Reading a nanobody interface on a polyketide cyclase family protein

The starting design is a nanobody that sits mainly against the strands of its target, a protein of the polyketide cyclase / dehydrase and lipid transport family.

Target sequence: MKDSRIDVVDETFVDAPPAVIRERVGDEAWAQQVWPHVRREVVRDRGVKGIRWAVTGQVSGEMEVWIEPWWDGAIVHHYLRGHRQPGAPRDVATRHTLRWKRAVHGLKDGLEGNSL

Starting nanobody: QVQLQESGGGLVQAGGSLRLSCAASGGDISDYNMAWFRQAPGKAREFAAGINAEDGSTDYEDSVKGRFTISRDNAKNTMYLQMNSLKPEDTAVYYCAAQFGPWRIDLSDQSIFRYWGKGTQVTVSS

Predicted complex (target, then binder):
Amino acid sequence: MKDSRIDVVDETFVDAPPAVIRERVGDEAWAQQVWPHVRREVVRDRGVKGIRWAVTGQVSGEMEVWIEPWWDGAIVHHYLRGHRQPGAPRDVATRHTLRWKRAVHGLKDGLEGNSL
Amino acid sequence: QVQLQESGGGLVQAGGSLRLSCAASGGDISDYNMAWFRQAPGKAREFAAGINAEDGSTDYEDSVKGRFTISRDNAKNTMYLQMNSLKPEDTAVYYCAAQFGPWRIDLSDQSIFRYWGKGTQVTVSS
């Protein structure tokens, strides 16, 4: 029971307008590449503010992305909360976090273009 | 970017009332979960009252329930704490806190909140 609990939390600044970030996170091809280990069903869509999904697959629970405006960009909040399912890797949370960090940093580089 | 400034603290006799204000700038408070925490001398900071961004629902620590009322005025970008029937044990520094989120969170978990005011002293004399 306690060994299956998943609680991933991340906050990353992206130097891009919230609407641009939201469009990228909402792109199905992008989302499938970042989160191939779960199926996503939209529970709450707040447009430019973000989105919450119910997830199933290797993790059963909720996944969220929220976009907080911050000066010339945004703080992107990411949550995955739930339980690791039978047959999923024991390190699913670590793998999820690494996938997310790579994805959001790749988003920063592509959207921030002139900042590198 | 969000900045919070408390005001309205002071010295008041037991049984009296005060109204605390938390003025926000750099963000629209209608998008933020907000709360009041308080810290008495020599004690850990504790939750007093909170209000959710999503639906405006409120939560109160048991010792203040019925005496304190949290509210907000989105047009003035300000949150309030109306404190009635004050007791000496309400003496503390009161902090307002804010966390972005268009849905419900555990308002009593101070580790969730990114933005904090500097605090305002409330002293209740016997």

Residues are numbered sequentially along each chain, without an antibody scheme. The binder's CDR3 loop lies across the target's Trp66, Glu68 and His77, while CDR1 and CDR2 form salt bridges with the target's Lys49 and Arg44. All structures and binding outcomes here come from computation, not measurement. Each candidate mutates the parent, the best design so far. Mutated residues are always the binder's, and the partners they touch are the target's.

1. Q: Leucine goes in place of both Glu54, which pairs with the target's Arg44, and Phe100, which rests against Trp66, Ile67, Glu68 and His77. Is this candidate predicted to bind more strongly? A: No, it appears to bind far more weakly, and it cannot be placed reliably on the target. Losing a charge pair and a broad aromatic face together may explain this.

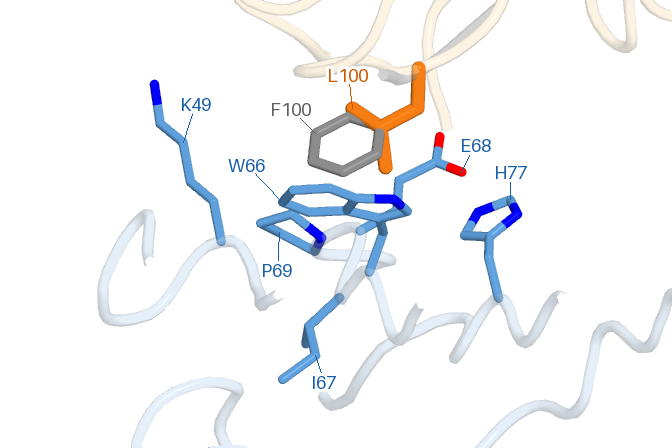
Leucine in place of Phe100, overlaid on the parent's pose near Trp66, Ile67, Glu68 and His77, with the old side chain gray, the new one orange and target residues blue. Here and below, any dashes link polar atoms that lie close in one sampled model; the description keeps to bonds found in a majority of the models.

2. Q: Leucine in place of Phe100 now comes with tryptophan in place of Tyr115, which hydrogen-bonds to the target's Glu68 and leans on Trp70. Is the predicted effect on affinity enhancing, neutral or detrimental? A: Detrimental, with an uncertain pose. Tryptophan is aromatic but lacks tyrosine's hydroxyl, though either mutation could be responsible.

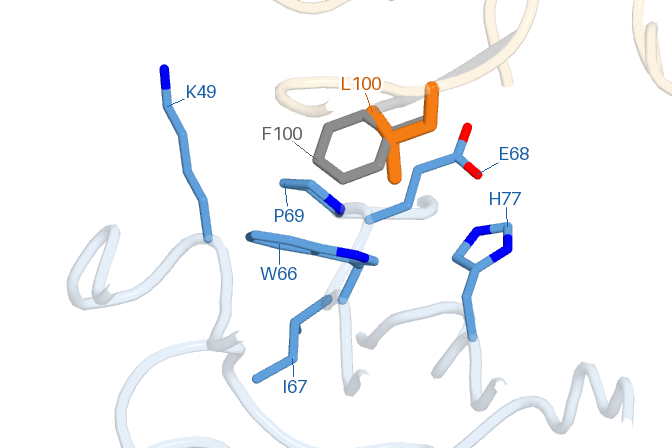
Leucine in place of Phe100, overlaid on the parent's pose beside the target's Trp66, Glu68 and His77.

3. Q: This candidate has arginine in place of Tyr32, leucine in place of Gln99 and histidine in place of Arg114. Tyr32 hydrogen-bonds to the target's Glu68, Gln99 grazes Glu11, His77 and Tyr79, and Arg114 pairs with Glu11 and touches Ile75. Does it outperform the parent in predicted binding? A: No, it underperforms badly, and no dependable pose emerges. One plausible cost is that histidine, shorter and mostly neutral, cannot replace arginine's salt bridge.

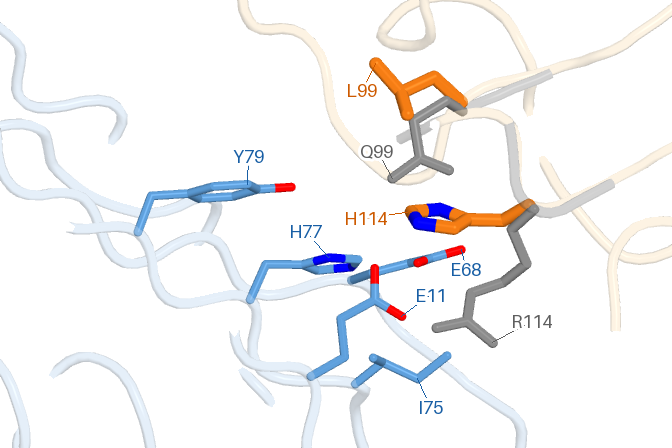
Histidine in place of Arg114 and leucine in place of Gln99, overlaid on the parent's pose near the target's Glu11, Ile75 and His77.

4. Q: Alanine goes in place of Pro102, which lies against the target's Arg46 and Trp66, and proline in place of Arg114, Glu11's partner. Does this raise predicted binding? A: It doesn't; it lowers it, leaving the pose in doubt. Proline at 114 removes a charge and constrains the backbone, either of which may matter.

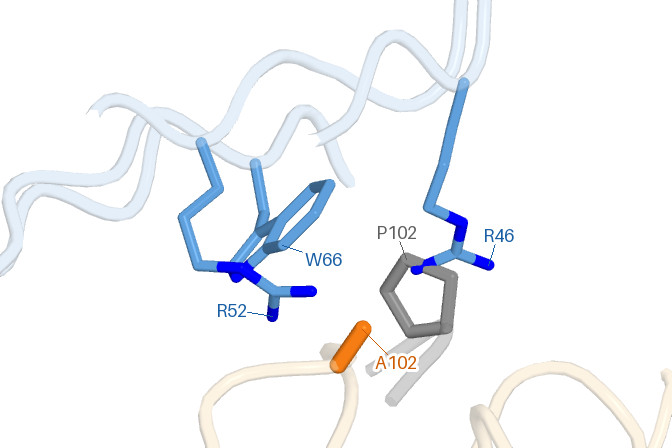
Alanine in place of Pro102, with the target's Arg46, Arg52 and Trp66.

5. Q: With lysine in place of Gln99, which only brushes the target's Glu11, His77 and Tyr79, would the candidate be a stronger or weaker predicted binder? A: Stronger, it seems. Lys99 forms a salt bridge with Glu11, and since nothing else is mutated, that pairing is the likely reason. This becomes the parent.

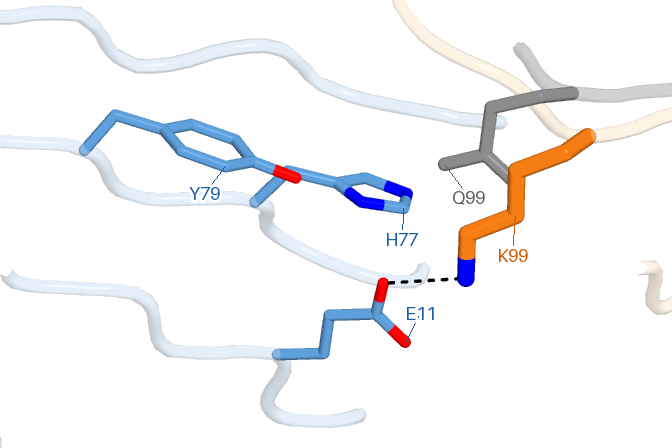
Lysine in place of Gln99, with the target's Glu11, His77 and Tyr79.

6. Q: Leucine goes in place of Phe100, on the target's Trp66 patch, and lysine in place of Tyr115, which meets Glu68 and Trp70. Is stronger binding predicted? A: No, it appears much weaker, with no trustworthy placement. Lysine could in principle pair with Glu68, but that may not repay the loss of both aromatic rings.

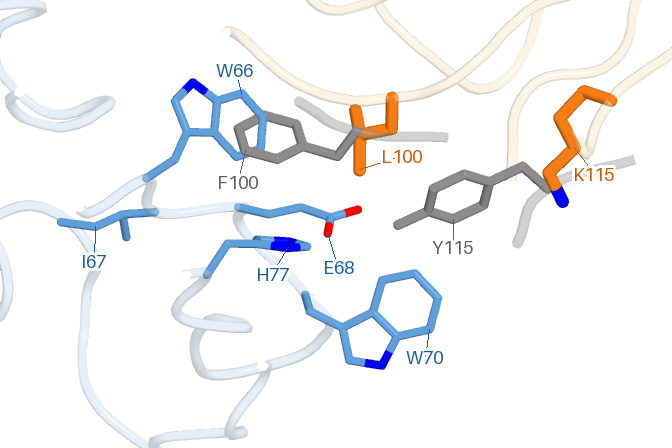
Leucine in place of Phe100 and lysine in place of Tyr115, near the target's Trp66, Glu68 and Trp70.

7. Q: Here glycine is in place of Asp28, serine in place of Asp31 and glutamine in place of Trp103. Asp28 skims the target's Lys49, Asp31 pairs with Arg46 and Lys49, and Trp103 touches Trp66 and His77 and hydrogen-bonds to Tyr79. How should the predicted effect be classified? A: Strongly detrimental, and the pose is unresolved. Removing acids beside a basic patch, along with a large ring, probably costs too much.

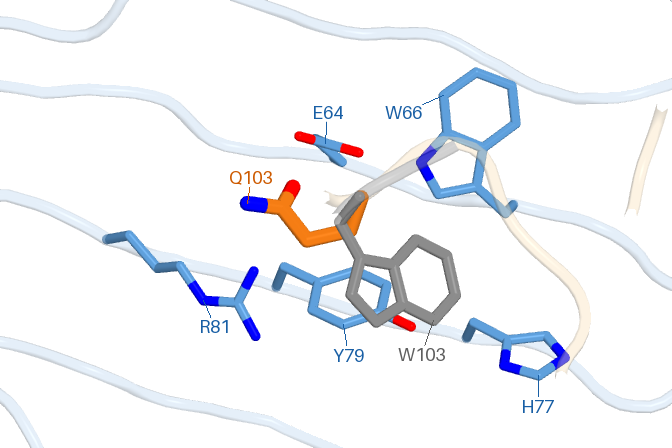
Glutamine in place of Trp103, with the target's Trp66, His77 and Tyr79.

8. Q: Serine goes in place of Asp28, near the target's Lys49; isoleucine in place of Phe100, on the Trp66 patch; and valine in place of Tyr115, beside Glu68 and Trp70. Is the candidate expected to outperform the parent? A: No, it underperforms. Ile100 keeps Trp66, Glu68 and His77 but misses Ile67, while Ser28 and Val115 make no lasting contact. The binder's Tyr32 also loses its bond to Glu68. Despite some new packing elsewhere, the smaller side chains seem to leave Glu68 poorly held.

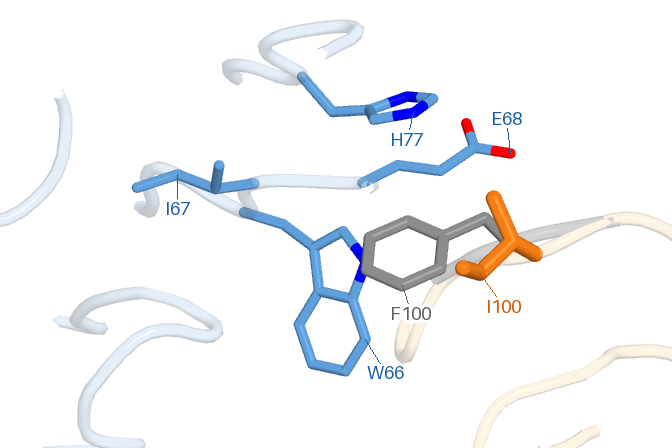
Isoleucine in place of Phe100, with the target's Trp66, Ile67, Glu68 and His77.

9. Q: Glutamine goes in place of Gly101, which has no stable contact, and glycine in place of Pro102, which rests on the target's Trp66. Does this raise predicted binding? A: It does. Gln101 takes over against Trp66, and Gly102 touches the target only lightly. The binder's Trp103 shifts from Trp66 and Tyr79 to Arg52, its backbone bonding to Glu64, and Lys99 gains a hydrogen bond to Tyr79. A more flexible loop may be settling into a better fit. Both mutations carry forward.

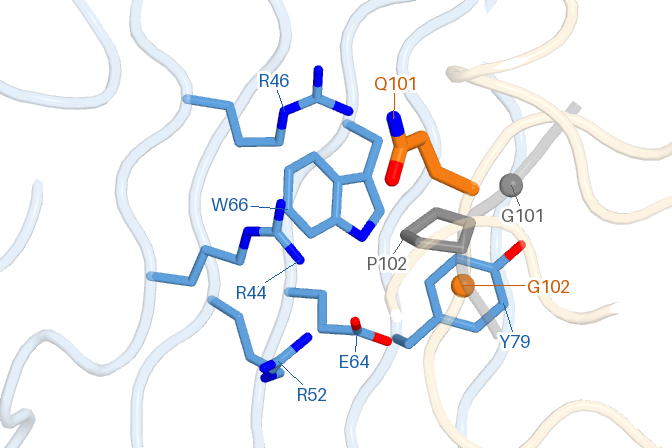
Glutamine in place of Gly101 and glycine in place of Pro102, near the target's Arg46, Glu64 and Trp66.

10. Q: This candidate has histidine in place of Asn33, arginine in place of Trp103 and phenylalanine in place of Ile105. Asn33 makes no lasting contact, Trp103 meets the target's Arg52 and Glu64, and Ile105 touches Tyr79. Would predicted binding be stronger or weaker? A: Stronger, it seems. Arg103 reaches Asp7 for a salt bridge, keeps the backbone bond to Glu64 and lies along Tyr79 and Arg81, despite the latter's like charge. Phe105 stays on Tyr79, His33 remains out of contact, and Lys99 loses its bond to Tyr79. The new salt bridge may help, but no mutation is tested alone. All three join the parent.

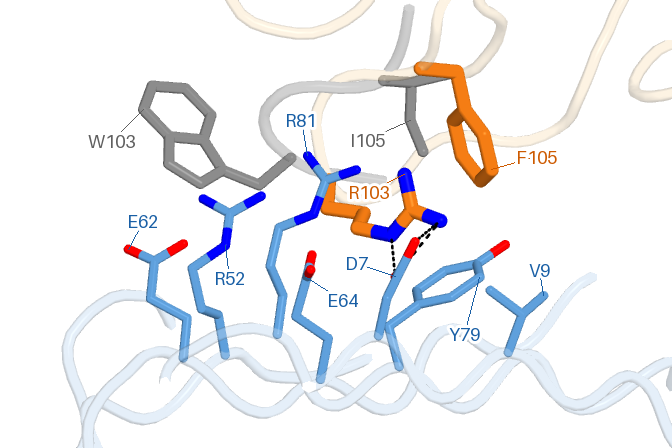
Arginine in place of Trp103 and phenylalanine in place of Ile105, near the target's Asp7, Glu64, Tyr79 and Arg81.

11. Q: Lysine goes in place of Arg103, the partner of the target's Asp7, and tyrosine in place of Phe105, which sits on Tyr79. Is stronger binding predicted? A: No, it appears far weaker. Lys103 merely grazes Arg81, and Tyr105 loses steady contact. The binder's Gln101 and Arg104 also lose hydrogen bonds that the parent makes to Arg46 and Arg81. Even similar side chains can apparently unseat this loop.

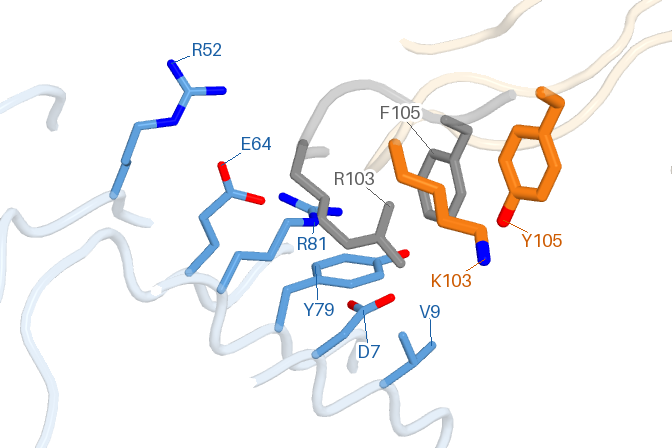
Lysine in place of Arg103 and tyrosine in place of Phe105, near the target's Asp7, Tyr79 and Arg81.

12. Q: Lysine in place of Arg103, at the target's Asp7, now comes with valine in place of Phe100, on the Trp66 patch. Is the predicted effect enhancing, neutral or detrimental? A: Sharply detrimental. Val100 reaches only Trp66 and His77, and Lys103 lies against Val9 without pairing with Asp7. New salt bridges elsewhere seem not to compensate. Lysine misses Asp7 in both candidates, suggesting that arginine's reach and flat tip matter beyond its charge.

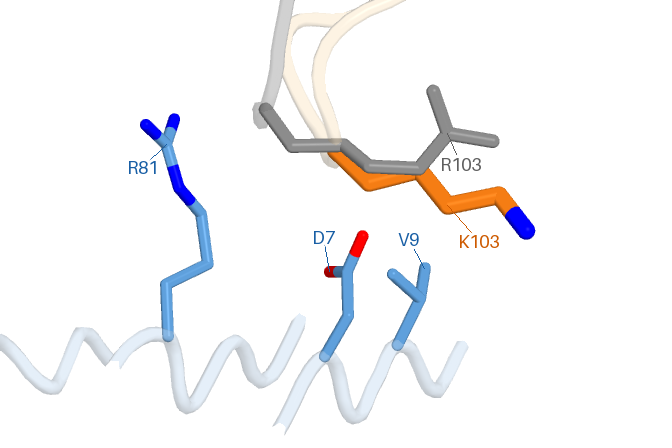
Lysine in place of Arg103, with the parent overlaid on the new pose, near the target's Asp7, Val9 and Arg81.

13. Q: Valine goes in place of Tyr32, which bonds to the target's Glu68, and lysine in place of Phe100, which covers Trp66 and its neighbors. Does the candidate outperform the parent in the model? A: No, it falls far short, without a credible pose. Valine cannot make tyrosine's hydrogen bond, and lysine probably suits the largely aromatic patch poorly.

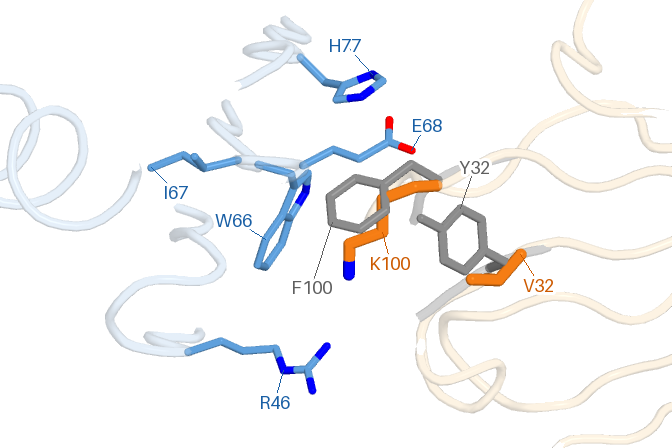
Lysine in place of Phe100 and valine in place of Tyr32, overlaid on the parent's pose near the target's Trp66, Glu68 and His77.

14. Q: Serine goes in place of Glu54, which now pairs with the target's Arg44 and Arg52. Does this raise predicted binding? A: It doesn't; it lowers it. Short, uncharged Ser54 holds no steady contact, so the lost salt bridges are the likely cause.

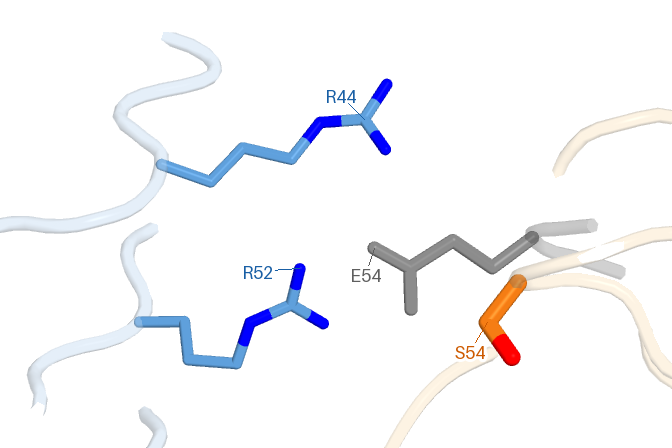
Serine in place of Glu54, with the target's Arg44 and Arg52.

15. Q: This candidate has glutamate in place of Asp31, tyrosine in place of Phe105 and serine in place of Arg114. Asp31 pairs with the target's Arg46 and Lys49, Phe105 rests on Tyr79, and Arg114 meets Glu11, Trp70 and Ile75. Would it be a stronger or weaker predicted binder? A: Much weaker, it seems. Glu31 keeps its salt bridges, but Tyr105 hardly reaches Tyr79, Ser114 loses contact, and the binder's Gln101 lets go of Arg46 and Trp66. The damage probably lies mainly in CDR3.

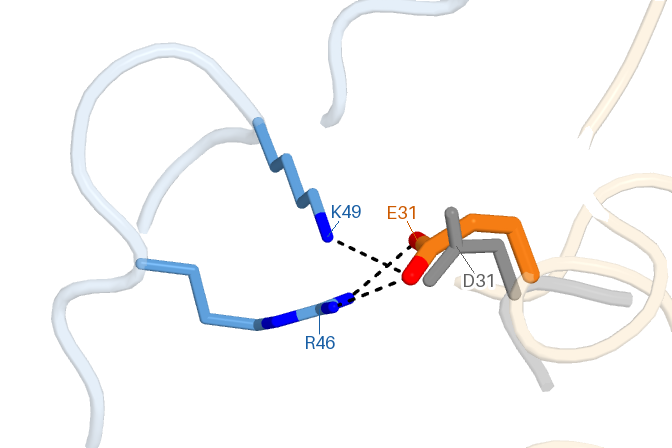
Glutamate in place of Asp31, with the target's Arg46 and Lys49.

The best design overall is candidate 10, which carries His33, Lys99, Gln101, Gly102, Arg103 and Phe105. It is predicted to bind far better than the start, with a confidently modelled interface.

Final nanobody: QVQLQESGGGLVQAGGSLRLSCAASGGDISDYHMAWFRQAPGKAREFAAGINAEDGSTDYEDSVKGRFTISRDNAKNTMYLQMNSLKPEDTAVYYCAAKFQGRRFDLSDQSIFRYWGKGTQVTVSS

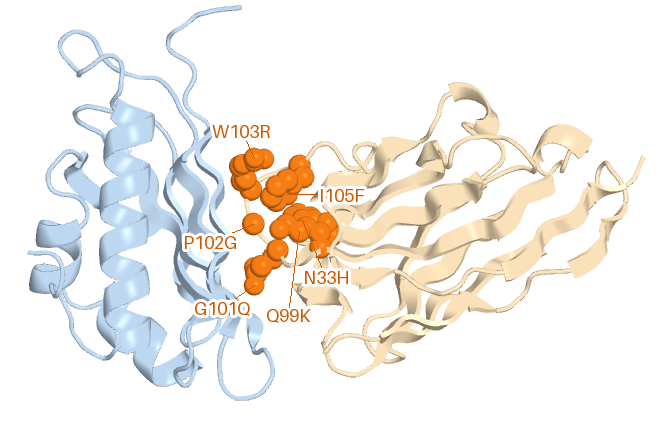
The final complex, with the target pale blue, the binder pale orange and side chains that differ from the start as orange spheres.

The predictions favor an aromatic center surrounded by matched charges. The binder's Phe100 covers the target's Trp66, Ile67, Glu68 and His77, while its Tyr32 and Tyr115 hydrogen-bond to Glu68. Binder Gln101, followed by glycine, meets Trp66 and Arg46, and Phe105 rests on Tyr79. The target's acids call for long basic side chains: Lys99 and Arg114 for Glu11, and Arg103 for Asp7. Its basic patch calls for acids: Asp31 for Arg46 and Lys49, and Glu54 for Arg44 and Arg52.

The predictions argue against non-aromatic residues at binder positions 100 and 115, lysine at 103, tyrosine at 105, and giving up the charge at 54 or 114. Only Lys99 and the serine at 54 are tested singly, so the other preferences are inferred from mutations made together.